# Fitting a helical minibinder to ZapA

The bacterial cell division protein ZapA presents helical surfaces on which leucines lie beside charged and polar groups. A binder must cover the hydrocarbon while leaving those groups a partner or access to water. Here a 71-residue, three-helix minibinder is varied against ZapA from Pseudomonadota. All structures and outcomes come from computation, and none has been confirmed by experiment.

Target sequence: MKQLEVQIMGQNYMLGCPENSEIRLLEAVHTVDSAMCKIRDAGKVKARDRIAVLAALNLAYQLLEPAPAPAPAPEQAPDAPDAASEASQAQLKALLERLDTALASPNPAH

Starting binder: SFWRAAAELLLEVGREAGPEGERQGRETAAFFFEFARLAERAPRSDSRLLRRIARRLARLASRFINWLASD

Backbone model:
């Protein structure tokens, strides 16, 4: 294992790099640096640790959302619930519906 | 929990980003807090529904973060 010195949002880090992983590591560093710098440059968030967590959340979202199909198919029905599970499911389904409504709204900017 | 901690972060960064940031941060955080409360009580058999909600929360948070990253 070797160490690579990299720069992320203006600070240097020594990262351990597995054999034959240098290109992938440097691509990951560039991705993180770009996401953090974009948040920093807008000037709405100043603390470095918060910028890092926000960038990580945004990148994690991109990993969890594969390219969407033109029309998403309905998901399979859940397992048959019992009575306590039905109450829990109803609250969670109501939350999901409210989230879908909020996401259907256009960007509130402007 | 993770969702509660994320909600607190969204509130704080929203307050620092001006009145529009505060409004959007509060809206987004409210969903995160509600999910944290409901997920603590959910049986493990709800895991598929929990993942669906988590993906929507992540999308909503990403929308707010992209606003934070814009001029």
């Amino acid at each position: 294992m070797k160490q690579l010195e990299v720069q992320i949002m203006g600070q240097n880090y020594m990262l351990g790099c597995p054999e034959n992983s240098e290109i992938r590591l440097l691509e990951a560093v560039h991705t993180v640096d770009s996401a953090m710098c974009k948040i920093r440059d807008a000037g709405k968030v100043k603390a470095r640790d918060r910028i890092a967590v926000l960038a990580a959340l945004n990148l994690a979202y991109q990993l969890l959302e594969p390219a969407p199909a033109p029309a998403p198919a309905p998901e399979q029905a859940p397992d048959a619930p019992d009575a306590a599970s039905e109450a829990s499911q109803a609250q969670l389904k109501a939350l999901l519906e409210r989230l879908d409504t909020a996401l259907a709204s256009p960007n509130p900017a402007h | 929990s993770f969702w509660r901690a994320a909600a607190e972060l969204l509130l704080e960064v929203g307050r620092e980003a001006g009145p529009e940031g505060e409004r959007q941060g509060r809206e987004t955080a409210a969903f995160f807090f509600e999910f944290a409360r409901l997920a603590e009580r959910a049986p493990r058999s709800d895991s598929r529904l929990l993942r669906r909600i988590a993906r929507r929360l992540a999308r909503l948070a990403s929308r707010f973060i992209n606003w934070l990253a814009s001029d």

Binder helix 1 lies near ZapA's Arg50, and helix 2 rests on its Leu92 to Ala102 stretch. Helix 3 runs along that stretch, then past the target's Tyr61, Asn58 and Leu54 toward Ile39. Each candidate is built on the current lead, the best design so far, and compared with it. Replacements always refer to the binder.

## The end of helix 3

N66Y presumably makes the binder inferior to the current lead. Binder Asn66 hydrogen-bonds to ZapA's Asn58, whereas tyrosine finds no steady partner. The pose shifts, and neighbouring Trp67 loses its hold on target Lys44. A compact amide seems to suit this position better than a large ring.

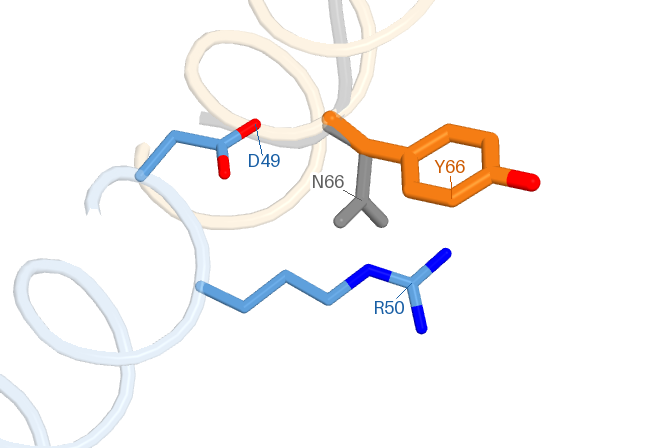
N66Y near ZapA's Asp49 and Arg50, with the old binder laid onto the new pose, the old side chain gray, the new one orange and target residues blue. In every panel, a dashed line is a polar contact in that particular model; the text follows the consensus of the predictions, so the two can differ.

For R59N/I65S, the prediction is much worse binding. In helix 3, Asn59 keeps arginine's contact with target Leu103 but not with Tyr61. Ile65 fits against ZapA's Leu54, Leu57 and Asn58, while serine offers only a hydrogen bond to Asn58. Uncovering the leucines is a plausible cost, although the two replacements are not separated here.

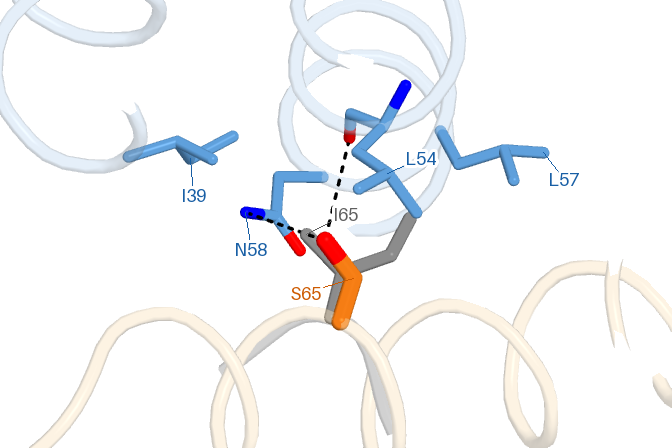
I65S beside ZapA's Ile39, Leu54, Leu57 and Asn58.

Variant R23Y/A69V behaves in the model as a compromised binder. Position 23, in helix 2, only grazes the target's tail with either residue. Ala69 sits against ZapA's Lys38 and Ile39; valine meets Ile39 and Ala42 instead, and the binder's Asn66 and Trp67 lose their hydrogen bonds to target Asn58 and Lys44. The branched side chain may be displacing the helix end.

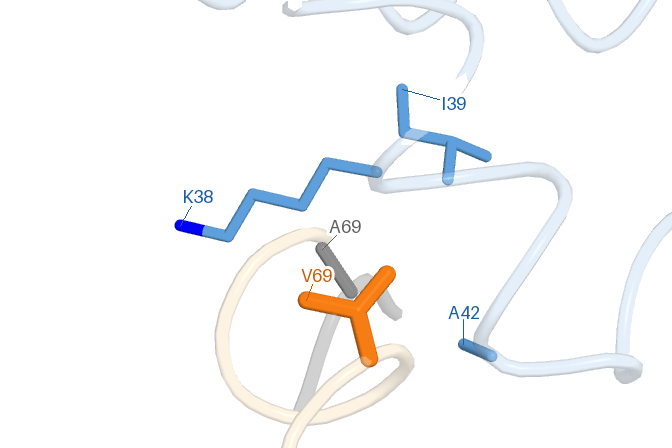
A69V with ZapA's Lys38, Ile39 and Ala42.

The N66Q/A69L variant is predicted to engage the target far less strongly than the current lead. The longer Gln66 scarcely reaches ZapA's Asn58 and forfeits the hydrogen bond. Leu69 touches target Ile39 but not Lys38, and binder Trp67 again lets go of Lys44. Both replacements preserve chemical character while adding length, which suggests that size matters here.

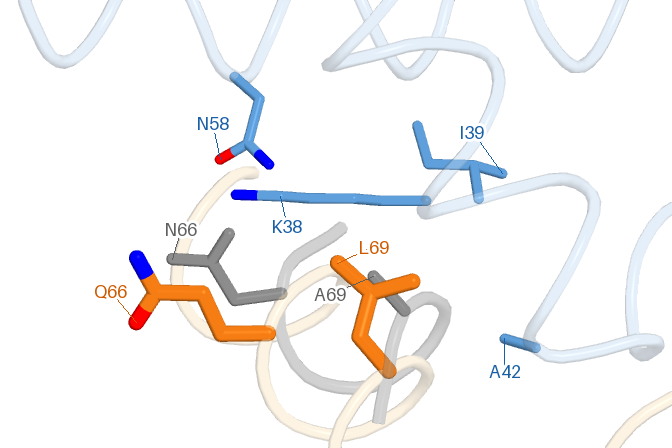
N66Q/A69L beside ZapA's Lys38, Ile39, Ala42 and Asn58.

## Helix 1, the start of helix 3 and the chain ends

E16L/R56W is expected to leave the binder far inferior to the current lead. Originally, Glu16 in helix 1 forms a salt bridge with ZapA's Arg50, while Arg56 in helix 3 pairs with its Asp100 and lies across Leu96, Leu99 and Leu103. Neither new side chain can form a salt bridge. The candidate yields no reliable pose, so its contacts are unknown and neither replacement can be singled out.

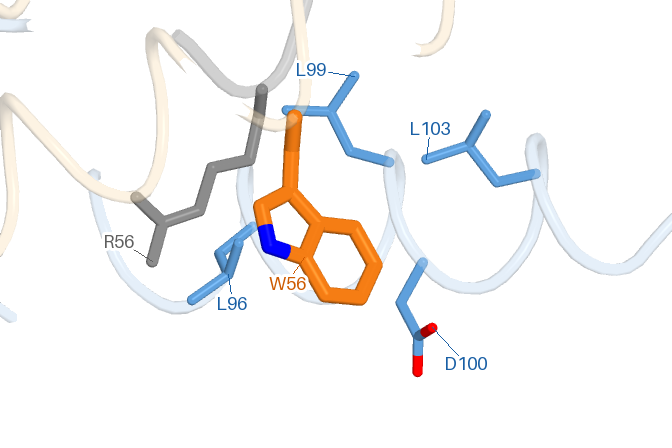
R56W with ZapA's Leu96, Leu99, Asp100 and Leu103.

For L10F/I53A, the computed verdict is better binding. Leu10 in helix 1 has no steady target contact, but phenylalanine reaches ZapA's Leu57, and binder Phe2 and Leu9 gain contacts with target Leu57 and Leu54. In helix 3, Ala53 retains only Leu96 from the target's Leu92, Leu95 and Leu96 patch. Added hydrophobic cover by helix 1 is the likelier benefit. Both replacements are carried forward.

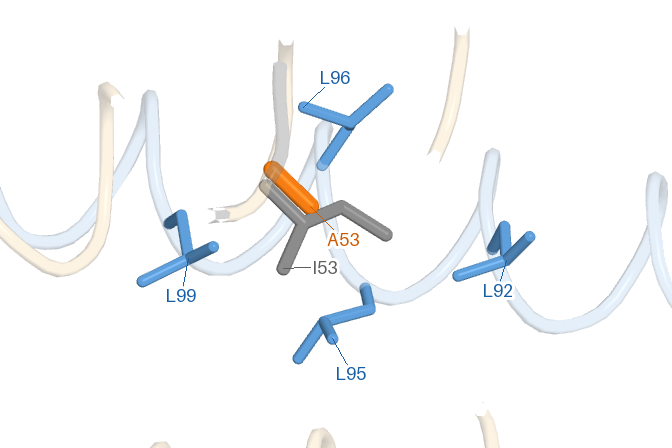
I53A facing ZapA's Leu92, Leu95, Leu96 and Leu99.

Variant A5E/D71S emerges as a predicted improvement. Position 5, in helix 1, has no steady target contact before or after. Terminal Asp71 brushes ZapA's Ala42 and Lys44, and serine brushes His110 instead. These marginal contacts do not explain the gain. This candidate becomes the current lead.

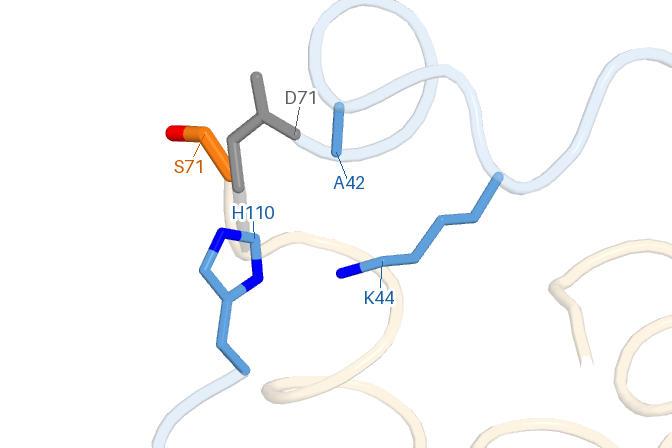
D71S near ZapA's Ala42, Lys44 and His110.

## Helix 2 and the middle of helix 3

The F35Y variant is modelled as engaging the target about as strongly as the current lead. Either ring in helix 2 rests on ZapA's Leu95, and the added hydroxyl finds no target partner. Binder Ile65 loses contact with target Leu57, at no evident cost. Phenylalanine stays.

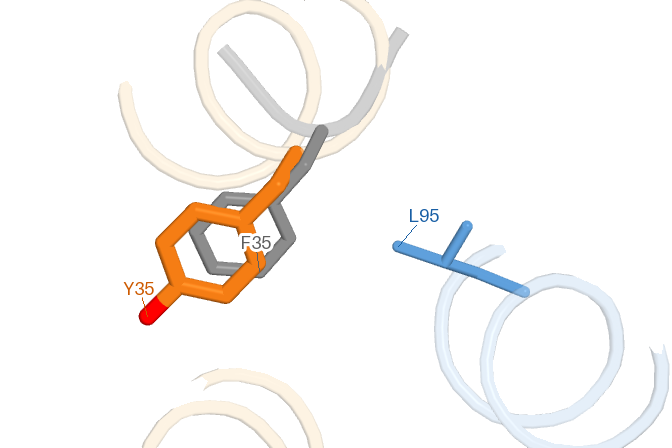
F35Y against ZapA's Leu95.

A30S presumably puts the binder on par with the current lead. Neither alanine nor serine at this helix 2 position steadily touches ZapA, so a small polar change has little to act on. It is not adopted.

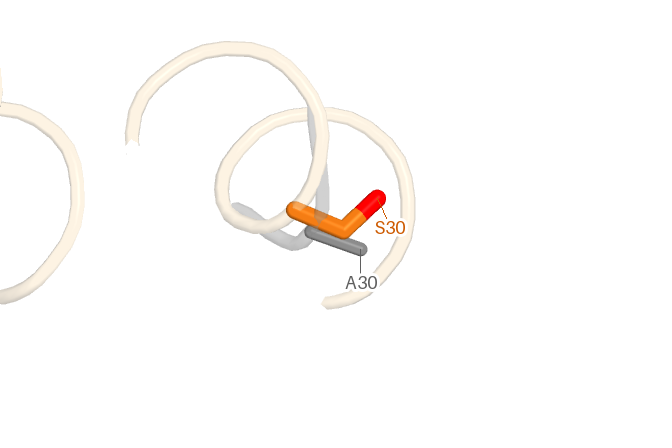
A30S, with no target residue close enough to be drawn.

For A58F, the prediction is no appreciable difference. Ala58 in helix 3 touches ZapA's Tyr61, and phenylalanine extends the contact to Leu57 and Leu64, while binder Trp67 loses target His110. There is apparently room for a ring, but the broader contact brings no net advantage, and alanine remains.

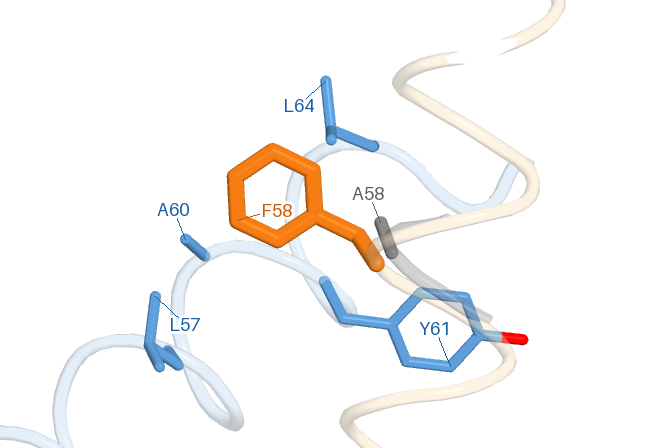
A58F among ZapA's Leu57, Ala60, Tyr61 and Leu64.

Variant A30S/A53I behaves in the model as equivalent to the current lead. Ser30 still has no steady partner, while the restored Ile53 regains ZapA's Leu92 and Leu95 alongside Leu96. Since A30S alone is neutral, position 53 appears to accept either residue, which points to L10F as the source of the earlier gain. The current lead is unchanged.

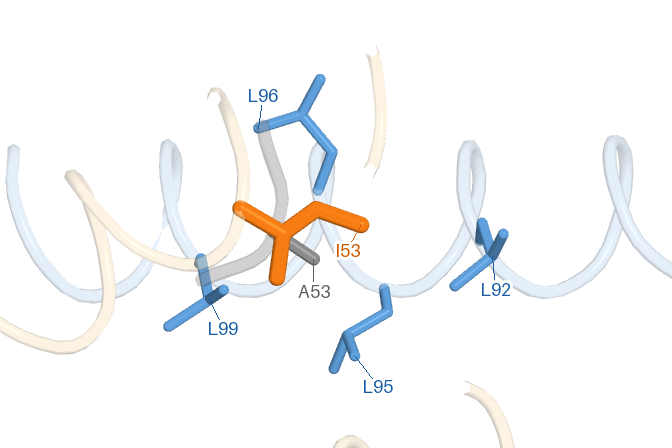
A53I facing ZapA's Leu92, Leu95, Leu96 and Leu99.

## The target-facing sides of helices 1 and 3

The A6Q variant is predicted to engage the target more strongly than the current lead. Ala6 in helix 1 makes no steady contact, whereas glutamine lies against ZapA's Leu57 and hydrogen-bonds to Tyr61. Its methylenes and terminal amide seem well matched to this mixed surface. Binder Arg59 also gains a salt bridge to target Glu65, although some helix 1 contacts with Val45, Val53 and Leu54 lapse. A6Q is carried forward.

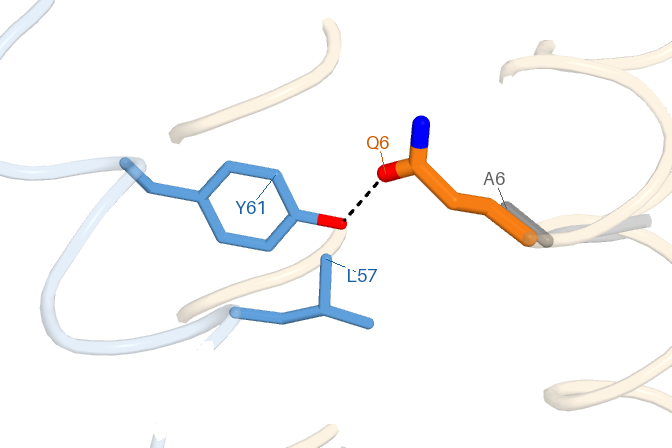
A6Q with ZapA's Leu57 and Tyr61.

L9F is expected to leave the binder level with the current lead. Leu9 in helix 1 lies against ZapA's Arg50 and Leu54; phenylalanine keeps both and adds Val53 and Leu57. Leucine may already provide the cover that matters, and it is retained.

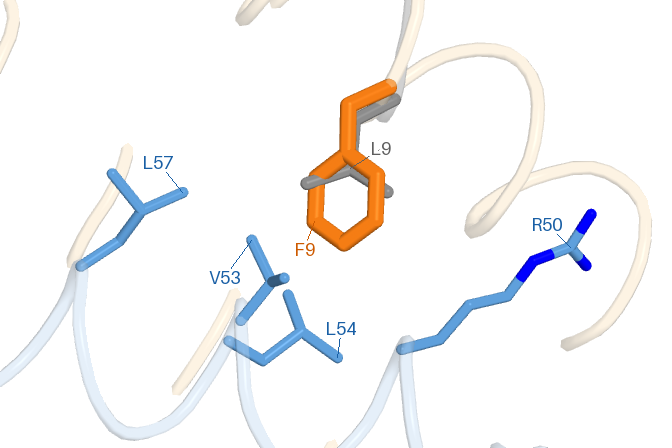
L9F against ZapA's Arg50, Val53, Leu54 and Leu57.

For A69L alone, the computed verdict is much worse binding. Leucine again keeps ZapA's Ile39 and loses Lys38, and adjacent binder Leu68 comes away from target Val45 and Leu54. The extra bulk probably props the end of helix 3 off the surface. This fits both earlier candidates that enlarge position 69, though their other replacements may also contribute.

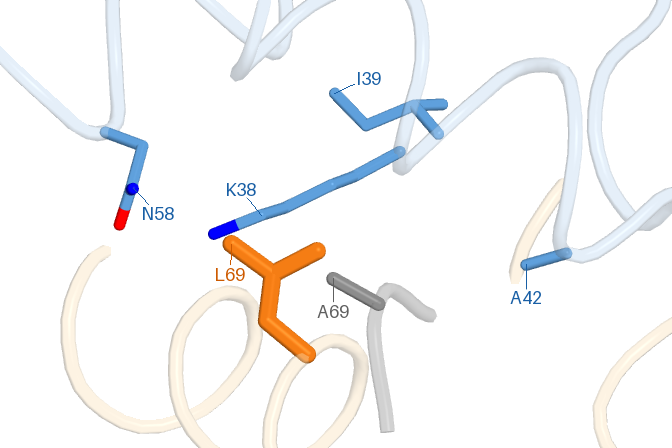
A69L beside ZapA's Lys38, Ile39, Ala42 and Asn58.

Variant R52Y/R55A is predicted to behave much like the current lead. In helix 3, Tyr52 takes over arginine's contact with ZapA's Leu96, while position 55 trades target Leu64 for Pro66. Binder Arg59 loses its salt bridge to target Glu65. Neither replaced arginine appears essential, but the candidate offers no gain and is set aside.

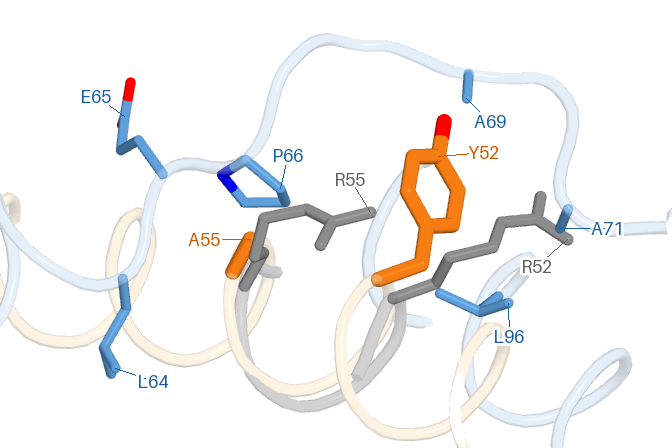
R52Y/R55A with ZapA's Leu64, Glu65, Pro66 and Leu96.

The R59S variant is modelled as holding the target about as strongly as the current lead, which stays in place. Serine keeps the contact with ZapA's Leu103 and gives up the salt bridge to Glu65, so that ion pair seems dispensable. This tolerance makes I65S the likelier cause of the large predicted loss with R59N/I65S.

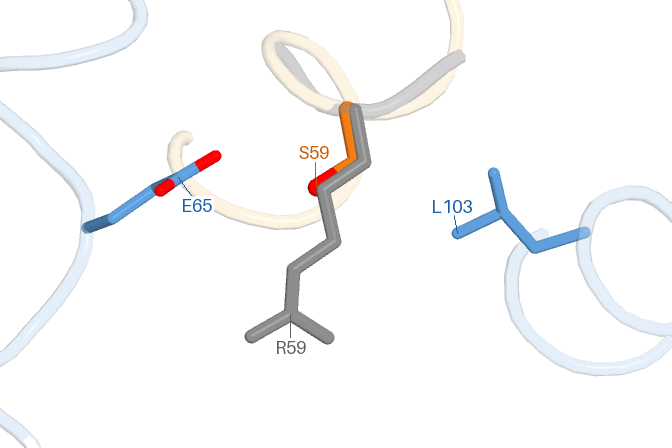
R59S near ZapA's Glu65 and Leu103.

V13Y/R52K presumably makes the binder weaker than the current lead. Lys52 preserves the contact with ZapA's Leu96. In helix 1, Val13 only skims target Arg50 and Leu54; tyrosine settles against both, but binder Leu9 loses target Leu54 and Phe10 loses Leu57. The ring may be crowding out its neighbours, although its effect is not isolated.

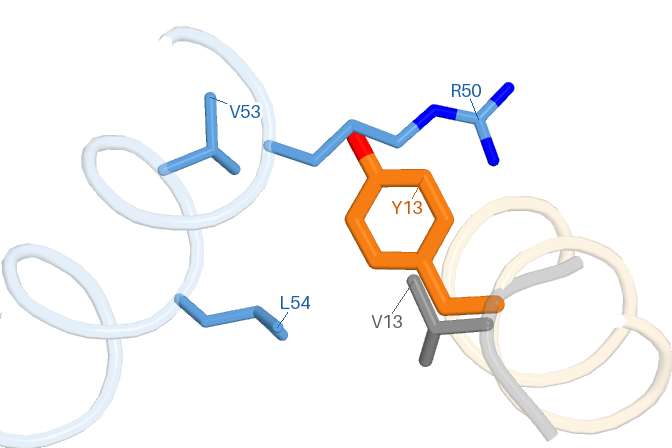
V13Y beside ZapA's Arg50, Val53 and Leu54.

For L9W, the prediction is worse binding. Tryptophan keeps ZapA's Arg50 and gains Val53 but loses Leu54, and binder Gln6 parts from target Leu57. Leucine and phenylalanine both reach Leu54 from this position, so the larger indole seems to exceed what the site comfortably holds.

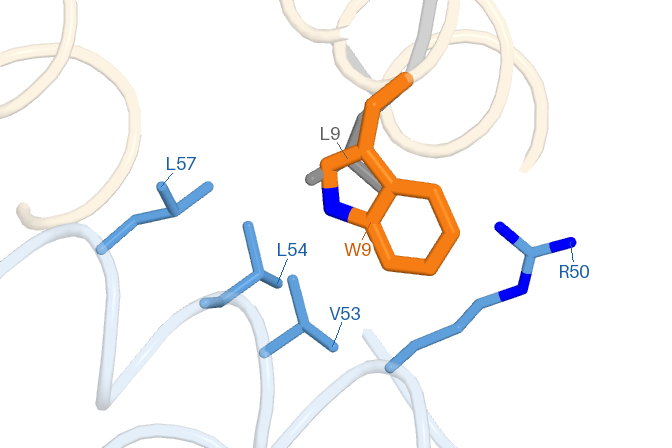
L9W with ZapA's Arg50, Val53, Leu54 and Leu57.

## What ZapA asks of a binder

The best design overall is A5E/A6Q/L10F/I53A/D71S. It is predicted to bind far better than the starting binder, and its interface is modelled with confidence.

Final binder: SFWREQAELFLEVGREAGPEGERQGRETAAFFFEFARLAERAPRSDSRLLRRAARRLARLASRFINWLASS

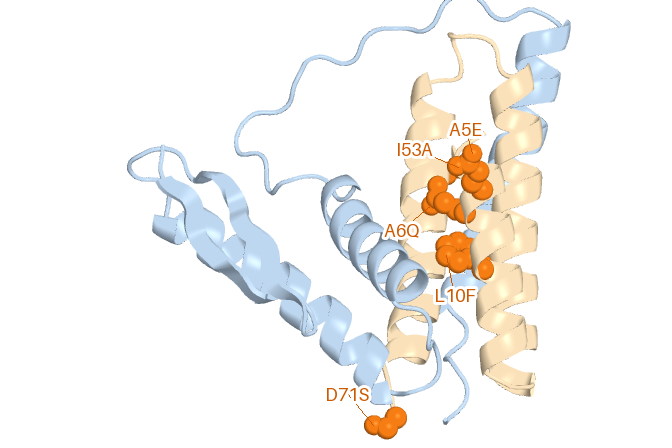
The final complex, with ZapA pale blue, the binder pale orange and side chains that differ from the start as orange spheres.

The predictions favor hydrophobic cover for ZapA's Leu54 and Leu57, supplied by leucine or phenylalanine at binder position 9, phenylalanine at 10 and isoleucine at 65. Beside this patch, they favor binder amides of suitable reach: Gln6 for target Tyr61 and Asn66 for target Asn58.

Binder Phe31, Leu38, Leu49, Leu50, Leu57 and Leu60 cover the target's leucines from 92 to 103, while binder Glu12, Glu34 and Arg56 pair with target Arg50, Arg98 and Asp100. None is tested alone, so their importance is inferred mainly from the structure. Binder positions 30, 35, 52, 53, 55, 58 and 59 appear more permissive.

The predictions argue against tryptophan at binder position 9, tyrosine at 66 and, less directly, tyrosine at 13, serine at 65 or making 16 and 56 hydrophobic together. Most consistently, they favor keeping position 69 as small as alanine, which seems to let the end of helix 3 lie close against ZapA.